The starting design is a nanobody that sits across the helices of H-NS/StpA-binding protein 2 from Serratia, touching them with all three CDR loops.

Target sequence: MTSTIDYLMTFRKCSSLDSLEKVYDKLNYSLTDDNEMSNMYRAADHRRAELVSGKLFDLGRVPKSLWAQVL

Starting nanobody: AVQLQASGGGFVQPGGSLRLSCAASGFTFSSFAMGWFRQAPGKEREFVSAIDLDGDRTYYADSVKGRFTISRDNSKNTVYLQMNSLRAEDTATYYCAALNGIYYDREKYVRYWGQGTQVTVSS

The two are predicted to dock like this:
């Protein structure tokens, strides 16, 4: 099962929100394991916060103030 | 078999309150963001609210902010929508949804839909 950190390394190749969504959608198309899906989601959400803020964070260290508050 | 069973709808006067529940089975509930969408007759289905896997983040359509509160209980595999200060424009079928995507307000990221529950707000 691919871990959250492994997915984050993959998503760190994305330099825009559009490319992040495209890579996410491609990987998600074939996922069937619920726990692996949550690992991937957490990594993508982490990378989204990095892209929005212009800063990198270690996994689990994104300040809550940087989480998306509106869709 | 995956099941999302929404309940708690009904008939209520303007200004009233309702609490919707959506009980989930057949999948790992704690691995999904959960959401509520609604559809009024003759209109497109629209996003209402969503809550992330852990319950730490909540999202609301502008039309319901301050009036509706989403919550979840992962030990009961259930998501809730507390609807206060109801208005006639809130009349719709409300659908709970299990979401698997990085945006919660897009139906393309709904992996599982519930059958819906009717909310009618009328004098």
């Amino acid at each position: 099962m691919t871990s959250t950190i492994d997915y984050l390394m993959t998503f760190r190749k994305c330099s825009s929100l559009d490319s992040l969504e495209k890579v996410y959608d491609k990987l998600n198309y074939s996922l069937t394991d619920d726990n692996e899906m949550s690992n991937m989601y957490r990594a993508a959400d982490h990378r989204r916060a990095e892209l929005v803020s212009g800063k990198l964070f270690d996994l689990g260290r994104v300040p809550k103030s940087l989480w998306a508050q509106v869709l | 078999a995956v099941q999302l069973q929404a309940s708690g709808g009904g008939f209520v006067q303007p200004g009233g309150s309702l609490r919707l529940s959506c009980a989930a089975s057949g999948f790992t509930f704690s691995s999904f963001a959960m959401g509520w969408f609604r559809q009024a007759p003759g209109k497109e289905r629209e996003f209402v609210s969503a809550i992330d896997l852990d319950g730490d983040r909540t999202y609301y359509a502008d039309s319901v902010k301050g009036r509706f509160t989403i919550s979840r209980d992962n030990s009961k595999n259930t998501v809730y929508l507390q609807m206060n200060s109801l208005r006639a424009e809130d009349t719709a079928t409300y659908y709970c949804a299990a979401l698997n995507g990085i945006y919660y307000d897009r139906e393309k990221y709904v992996r599982y839909w519930g059958q819906g529950t009717q909310v009618t707000v009328s004098s």

Residues are numbered sequentially along each chain, not by an antibody scheme. CDR1 rests against target D34 and M37, CDR2 pairs charges with R42 and D45, and CDR3 spreads from the helix bearing E21, Y24 and D25 to Y41 and the terminal L71. All structures and binding effects described here are computed, and would need experiments to confirm them.

## Variant 1: Positions 56 and 57

D56->R with R57->E is computed to be strongly unfavorable. Both original CDR2 residues lie against target W67, and binder R57 forms a salt bridge with target D45, despite the like charge of R48 nearby. The variant cannot be placed reliably, but setting an acid opposite D45 is a plausible cost.

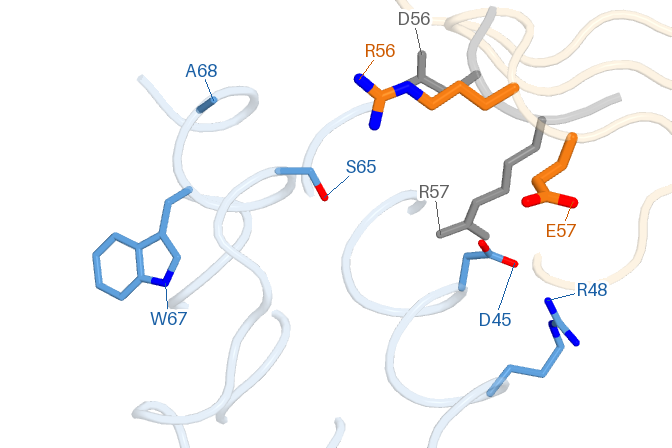
D56->R and R57->E near target D45, R48 and W67, with old side chains gray, new ones orange and target residues blue. Only one of the repeated predictions is pictured each time, with dashes for its possible hydrogen bonds; the text goes by what most predictions agree on, which may be fewer bonds.

## Variant 2: Position 53

With L53->R, predicted binding is reduced. The CDR2 leucine rests against target S38 and Y41. No dependable arrangement emerges for the arginine, whose charge may be unwelcome beside target R42.

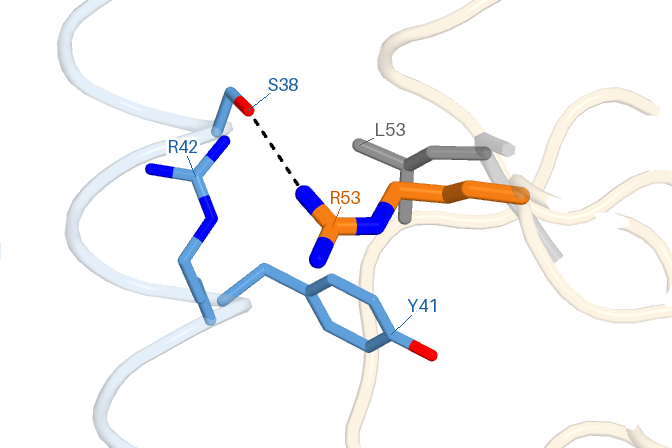
L53->R beside target S38, Y41 and R42.

## Variant 3: Position 33

A33->D is predicted to be very harmful. This CDR1 alanine has no steady target contact, and the variant's placement is uncertain, so contacts do not explain the result. One possibility is the cost of stripping water from a carboxylate near target Y41.

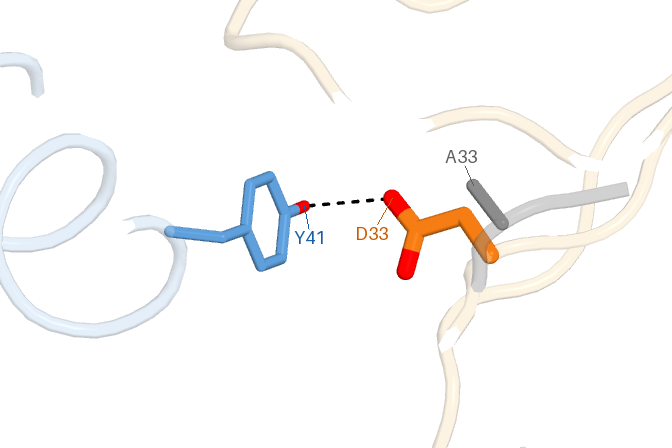
A33->D beside target Y41.

## Variant 4: Position 109

Y109->F sharply reduces predicted binding. The CDR3 tyrosine hydrogen-bonds to target E21 and D25, and phenylalanine keeps its ring but lacks its hydroxyl. Although the new contacts are unresolved, so large an effect suggests that this acidic patch needs the hydrogen-bond donor.

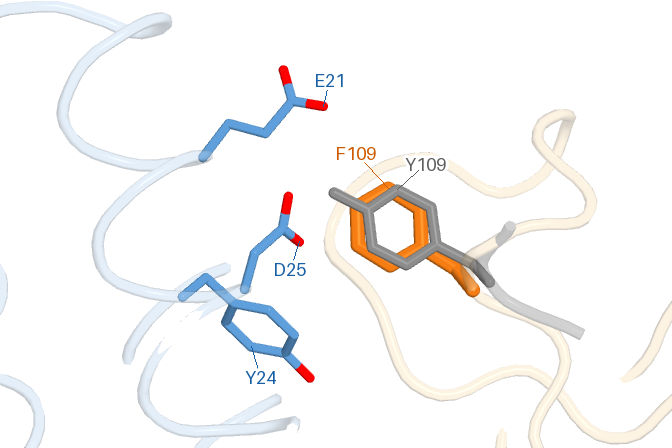
Y109->F near target E21, Y24 and D25.

## Variant 5: Position 57

R57->D is computed to be highly unfavorable. Aspartate cannot replace the arginine's salt bridge to target D45 and offers less surface to W67. The modelled complex is unreliable, but an acid at this position evidently does damage without any second change.

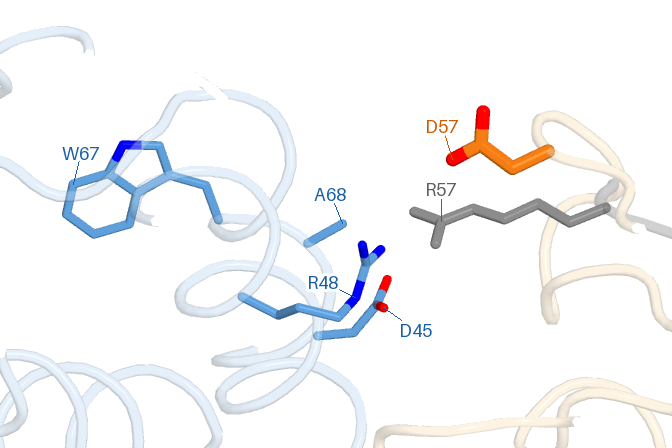
R57->D near target D45, R48 and W67.

## Variant 6: Positions 54 and 57

Combining D54->K and R57->G is predicted to be harmful. The pair removes both CDR2 salt bridges, from binder D54 to target R42 and from binder R57 to target D45. Lysine may also repel R42, though there is no trustworthy structure to show it.

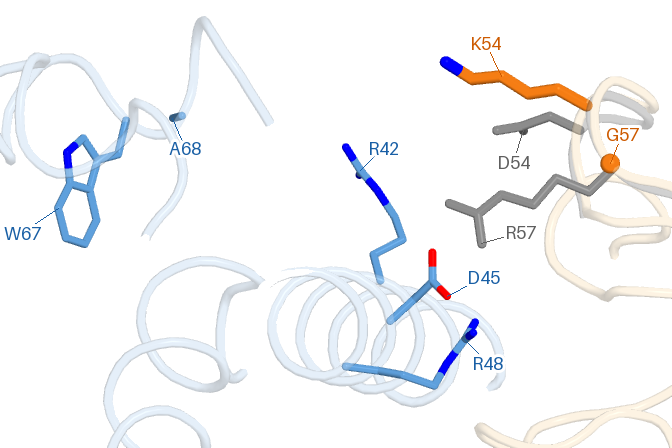
D54->K and R57->G near target R42, D45 and W67.

## Variant 7: Positions 31 and 108

Predicted binding is reduced by S31->A with K108->R. The CDR1 serine hydrogen-bonds to target N35 and the backbone of D34, while the CDR3 lysine bridges target E21 and D25. Alanine lacks the hydroxyl, and arginine carries the charge in a bulkier form. With the new geometry uncertain, this variant cannot say which matters.

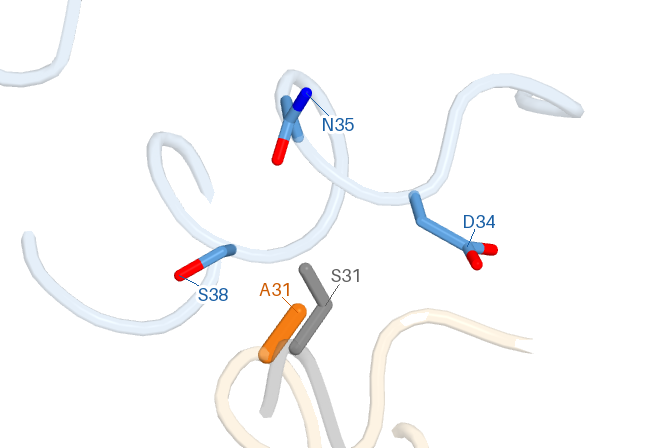
S31->A beside target D34, N35 and S38.

## Variant 8: Positions 56 and 57

D56->I with R57->I is computed to be unfavorable. Hydrophobic side chains might suit target W67, which both original residues touch, but no convincing fit appears. Losing the salt bridge to target D45 is again a likely cost.

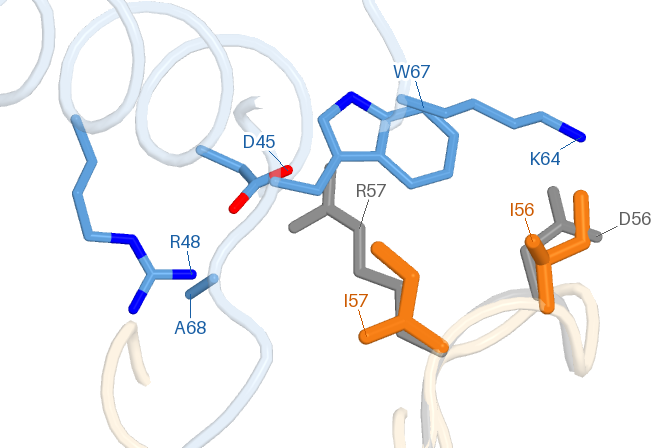
D56->I and R57->I, laid onto the earlier design's pose, near target D45, R48 and W67.

## Variant 9: Positions 57 and 104

R57->E together with Y104->R is predicted to be harmful. Besides reversing the charge facing target D45, it removes a CDR3 tyrosine that hydrogen-bonds to target Y41 and lies against Y41 and L71. The new contacts are unclear, and the two effects cannot be separated.

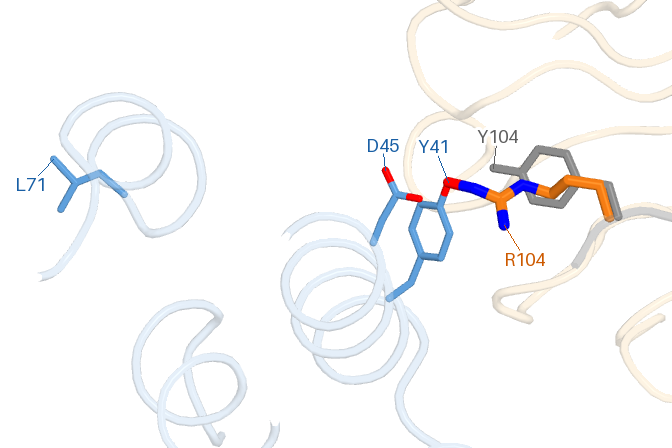
Y104->R near target Y41, D45 and L71.

## Variant 10: Positions 100 and 106

With N100->M and R106->Y, predicted binding is reduced. In CDR3, the asparagine hydrogen-bonds to target N28 and touches M37, and the arginine forms a salt bridge with target E21. The variant finds no settled position, perhaps because it gives up both the amide and the charge.

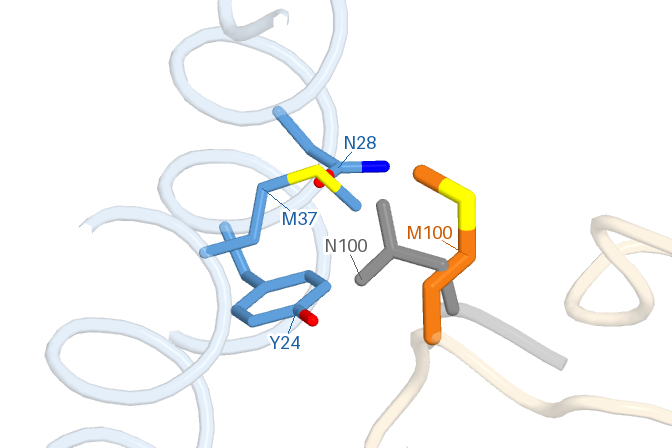
N100->M near target Y24, N28 and M37.

## Variant 11: Position 33

A33->N is computed to be favorable. Asparagine reaches target Y41, where alanine makes no steady contact. Binder L53 also trades target S38 for R42, and binder N100 gains a backbone hydrogen bond with target Y24. The contrast with similarly sized aspartate suggests that this space suits a neutral group. This variant becomes the working design.

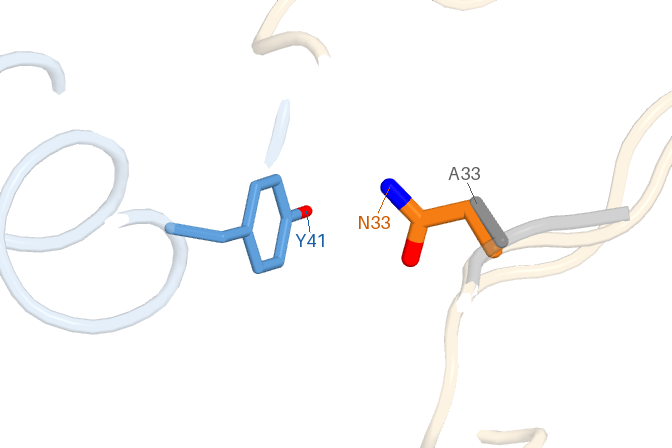
A33->N beside target Y41.

## Variant 12: Position 33

N33->I reduces predicted binding relative to the new working design. Isoleucine still touches target Y41, but binder Y104 loses its hydrogen bond to that residue, and binder L53 loses target R42. Binder N100 exchanges its backbone hydrogen bond with target Y24 for another kind. The branched, nonpolar side chain may unsettle its neighbors, and asparagine stays.

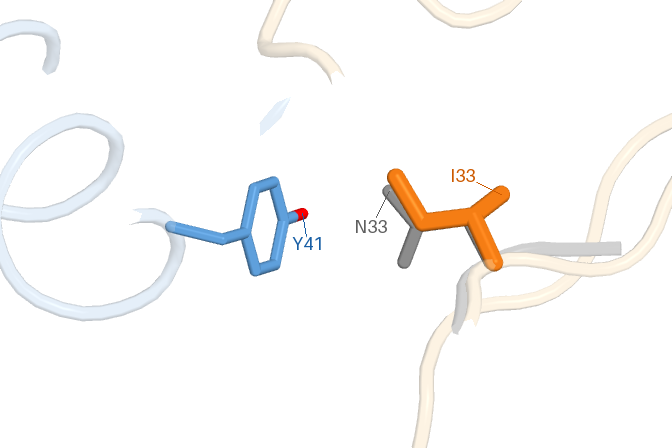
N33->I beside target Y41.

## Variant 13: Positions 27 and 101

F27->Y with G101->I is predicted to be very harmful. The CDR1 phenylalanine only grazes target D34, as the CDR3 glycine does target Y24 and Y41. These faint contacts explain little, and the variant's placement is doubtful. Isoleucine may crowd the site or restrict the loop's backbone.

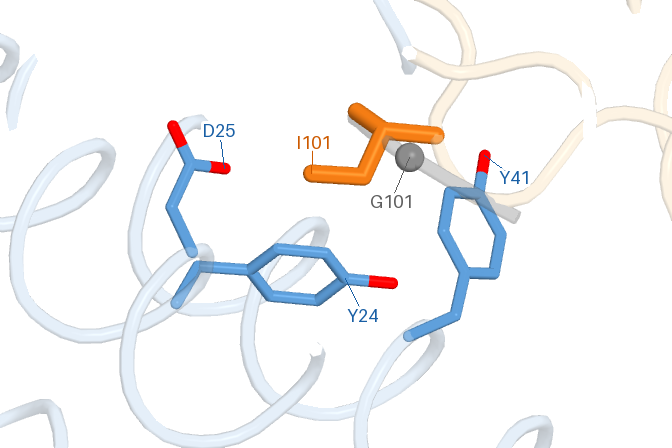
G101->I, laid onto the earlier design's pose, near target Y24, D25 and Y41.

## Variant 14: Positions 53 and 102

Predicted binding is greatly reduced by L53->I with I102->V. Binder position 53 keeps target R42 but loses Y41, as does binder Y104. In CDR3, valine touches target A44 in place of L20, E21 and Y24. Both changes are conservative, yet together they appear to loosen the hydrophobic fit.

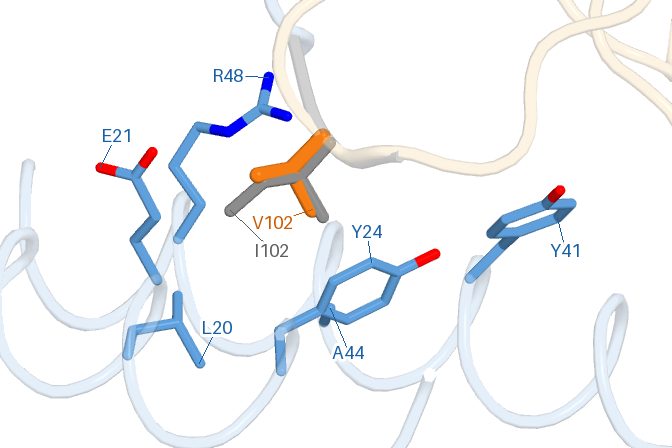
I102->V among target L20, E21, Y24, Y41 and A44.

## Variant 15: Positions 27 and 32

F27->Y with F32->L is computed to be strongly unfavorable. Binder F27 just brushes target D34, whereas F32 lies against both D34 and M37. Leucine may cover that surface less well, but the new arrangement is uncertain and F27->Y, never tried alone, could contribute.

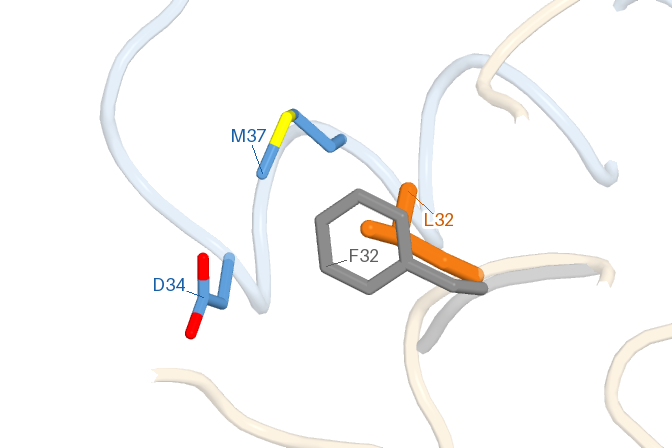
F32->L beside target D34 and M37.

## Variant 16: Position 105

D105->M leaves predicted binding essentially unchanged. The CDR3 aspartate only skims target V70 and L71, while methionine settles against L71. Closer contact at the end of the target chain seems to add little, and the change is not kept.

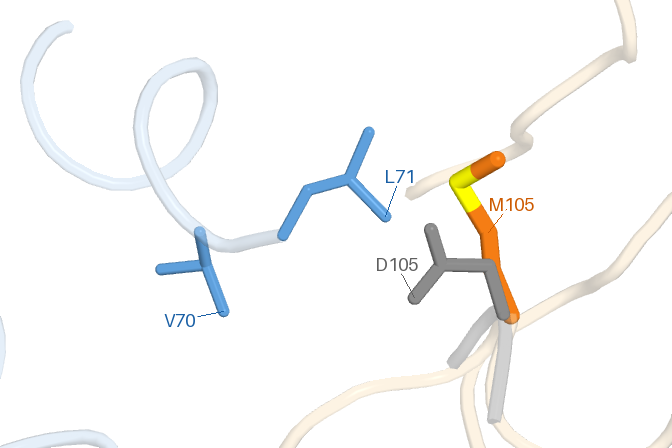
D105->M beside target V70 and L71.

## Variant 17: Positions 53 and 102

L53->K with I102->T is predicted to be severely harmful. The leucine contacts target Y41 and R42, and the isoleucine target L20, E21 and Y24. No reliable complex is obtained, plausibly because a positive charge near R42 and a small polar side chain are poor substitutes for two hydrophobic ones.

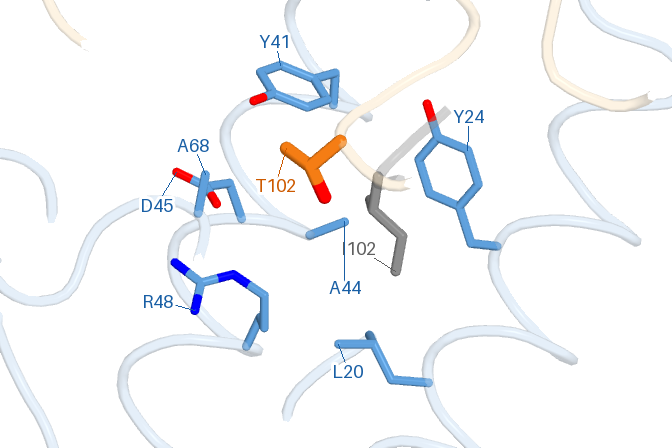
I102->T, laid onto the earlier design's pose, near target L20, Y24, Y41 and A44.

## Variant 18: Positions 31 and 102

With S31->A and I102->L, predicted binding is improved. Alanine stays against target D34 but gives up the serine's hydrogen bonds. Leucine keeps target L20 and Y24, exchanges E21 for A44, and regains a backbone hydrogen bond to R48 seen in the starting design. Its shape may better suit this largely nonpolar site, though neither change is tested alone. Both join the working design.

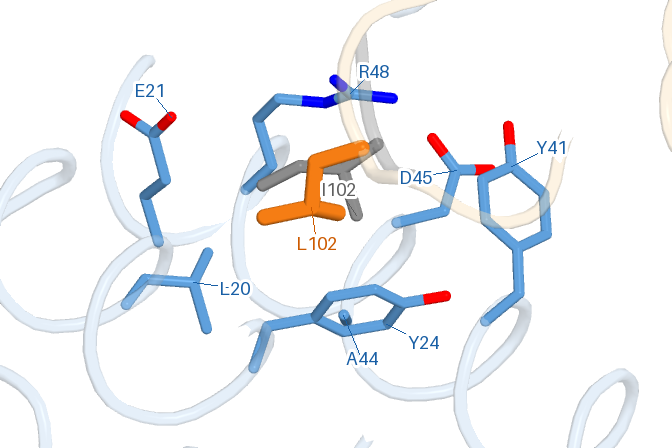
I102->L among target L20, Y24, A44 and R48.

## The resulting design

The best design carries S31->A, A33->N and I102->L. Its predicted binding is greatly improved over the start, and its interface is modelled with moderate confidence.

Final nanobody: AVQLQASGGGFVQPGGSLRLSCAASGFTFSAFNMGWFRQAPGKEREFVSAIDLDGDRTYYADSVKGRFTISRDNSKNTVYLQMNSLRAEDTATYYCAALNGLYYDREKYVRYWGQGTQVTVSS

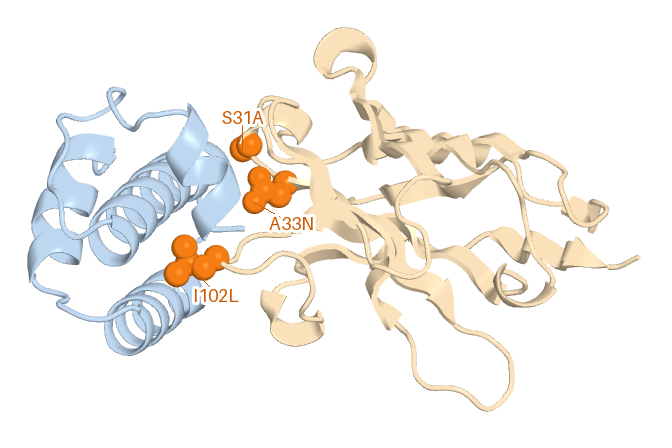
The final complex, with the target pale blue, the binder pale orange and the side chains that differ from the start as orange spheres.

The predictions favor a close hydrophobic fit flanked by matched polar groups. Leucine suits binder position 102, against target L20, Y24 and A44, and position 53, against Y41 and R42. Neutral asparagine at binder position 33 suits target Y41 better than alanine, aspartate or isoleucine. The target's E21 and D25 call for the hydroxyl of binder Y109, accompanied by positive R106 and K108, while target R42 and D45 pair with binder D54 and R57. The binder's aromatic F32, amide-bearing N100 and tiny G101 also seem worth keeping, although, like D54, R106 and K108, they are changed only in pairs. The clearest things to avoid, on these predictions, are an acid at binder position 33 or 57, a positive charge at 53, and loss of the hydroxyl at 109.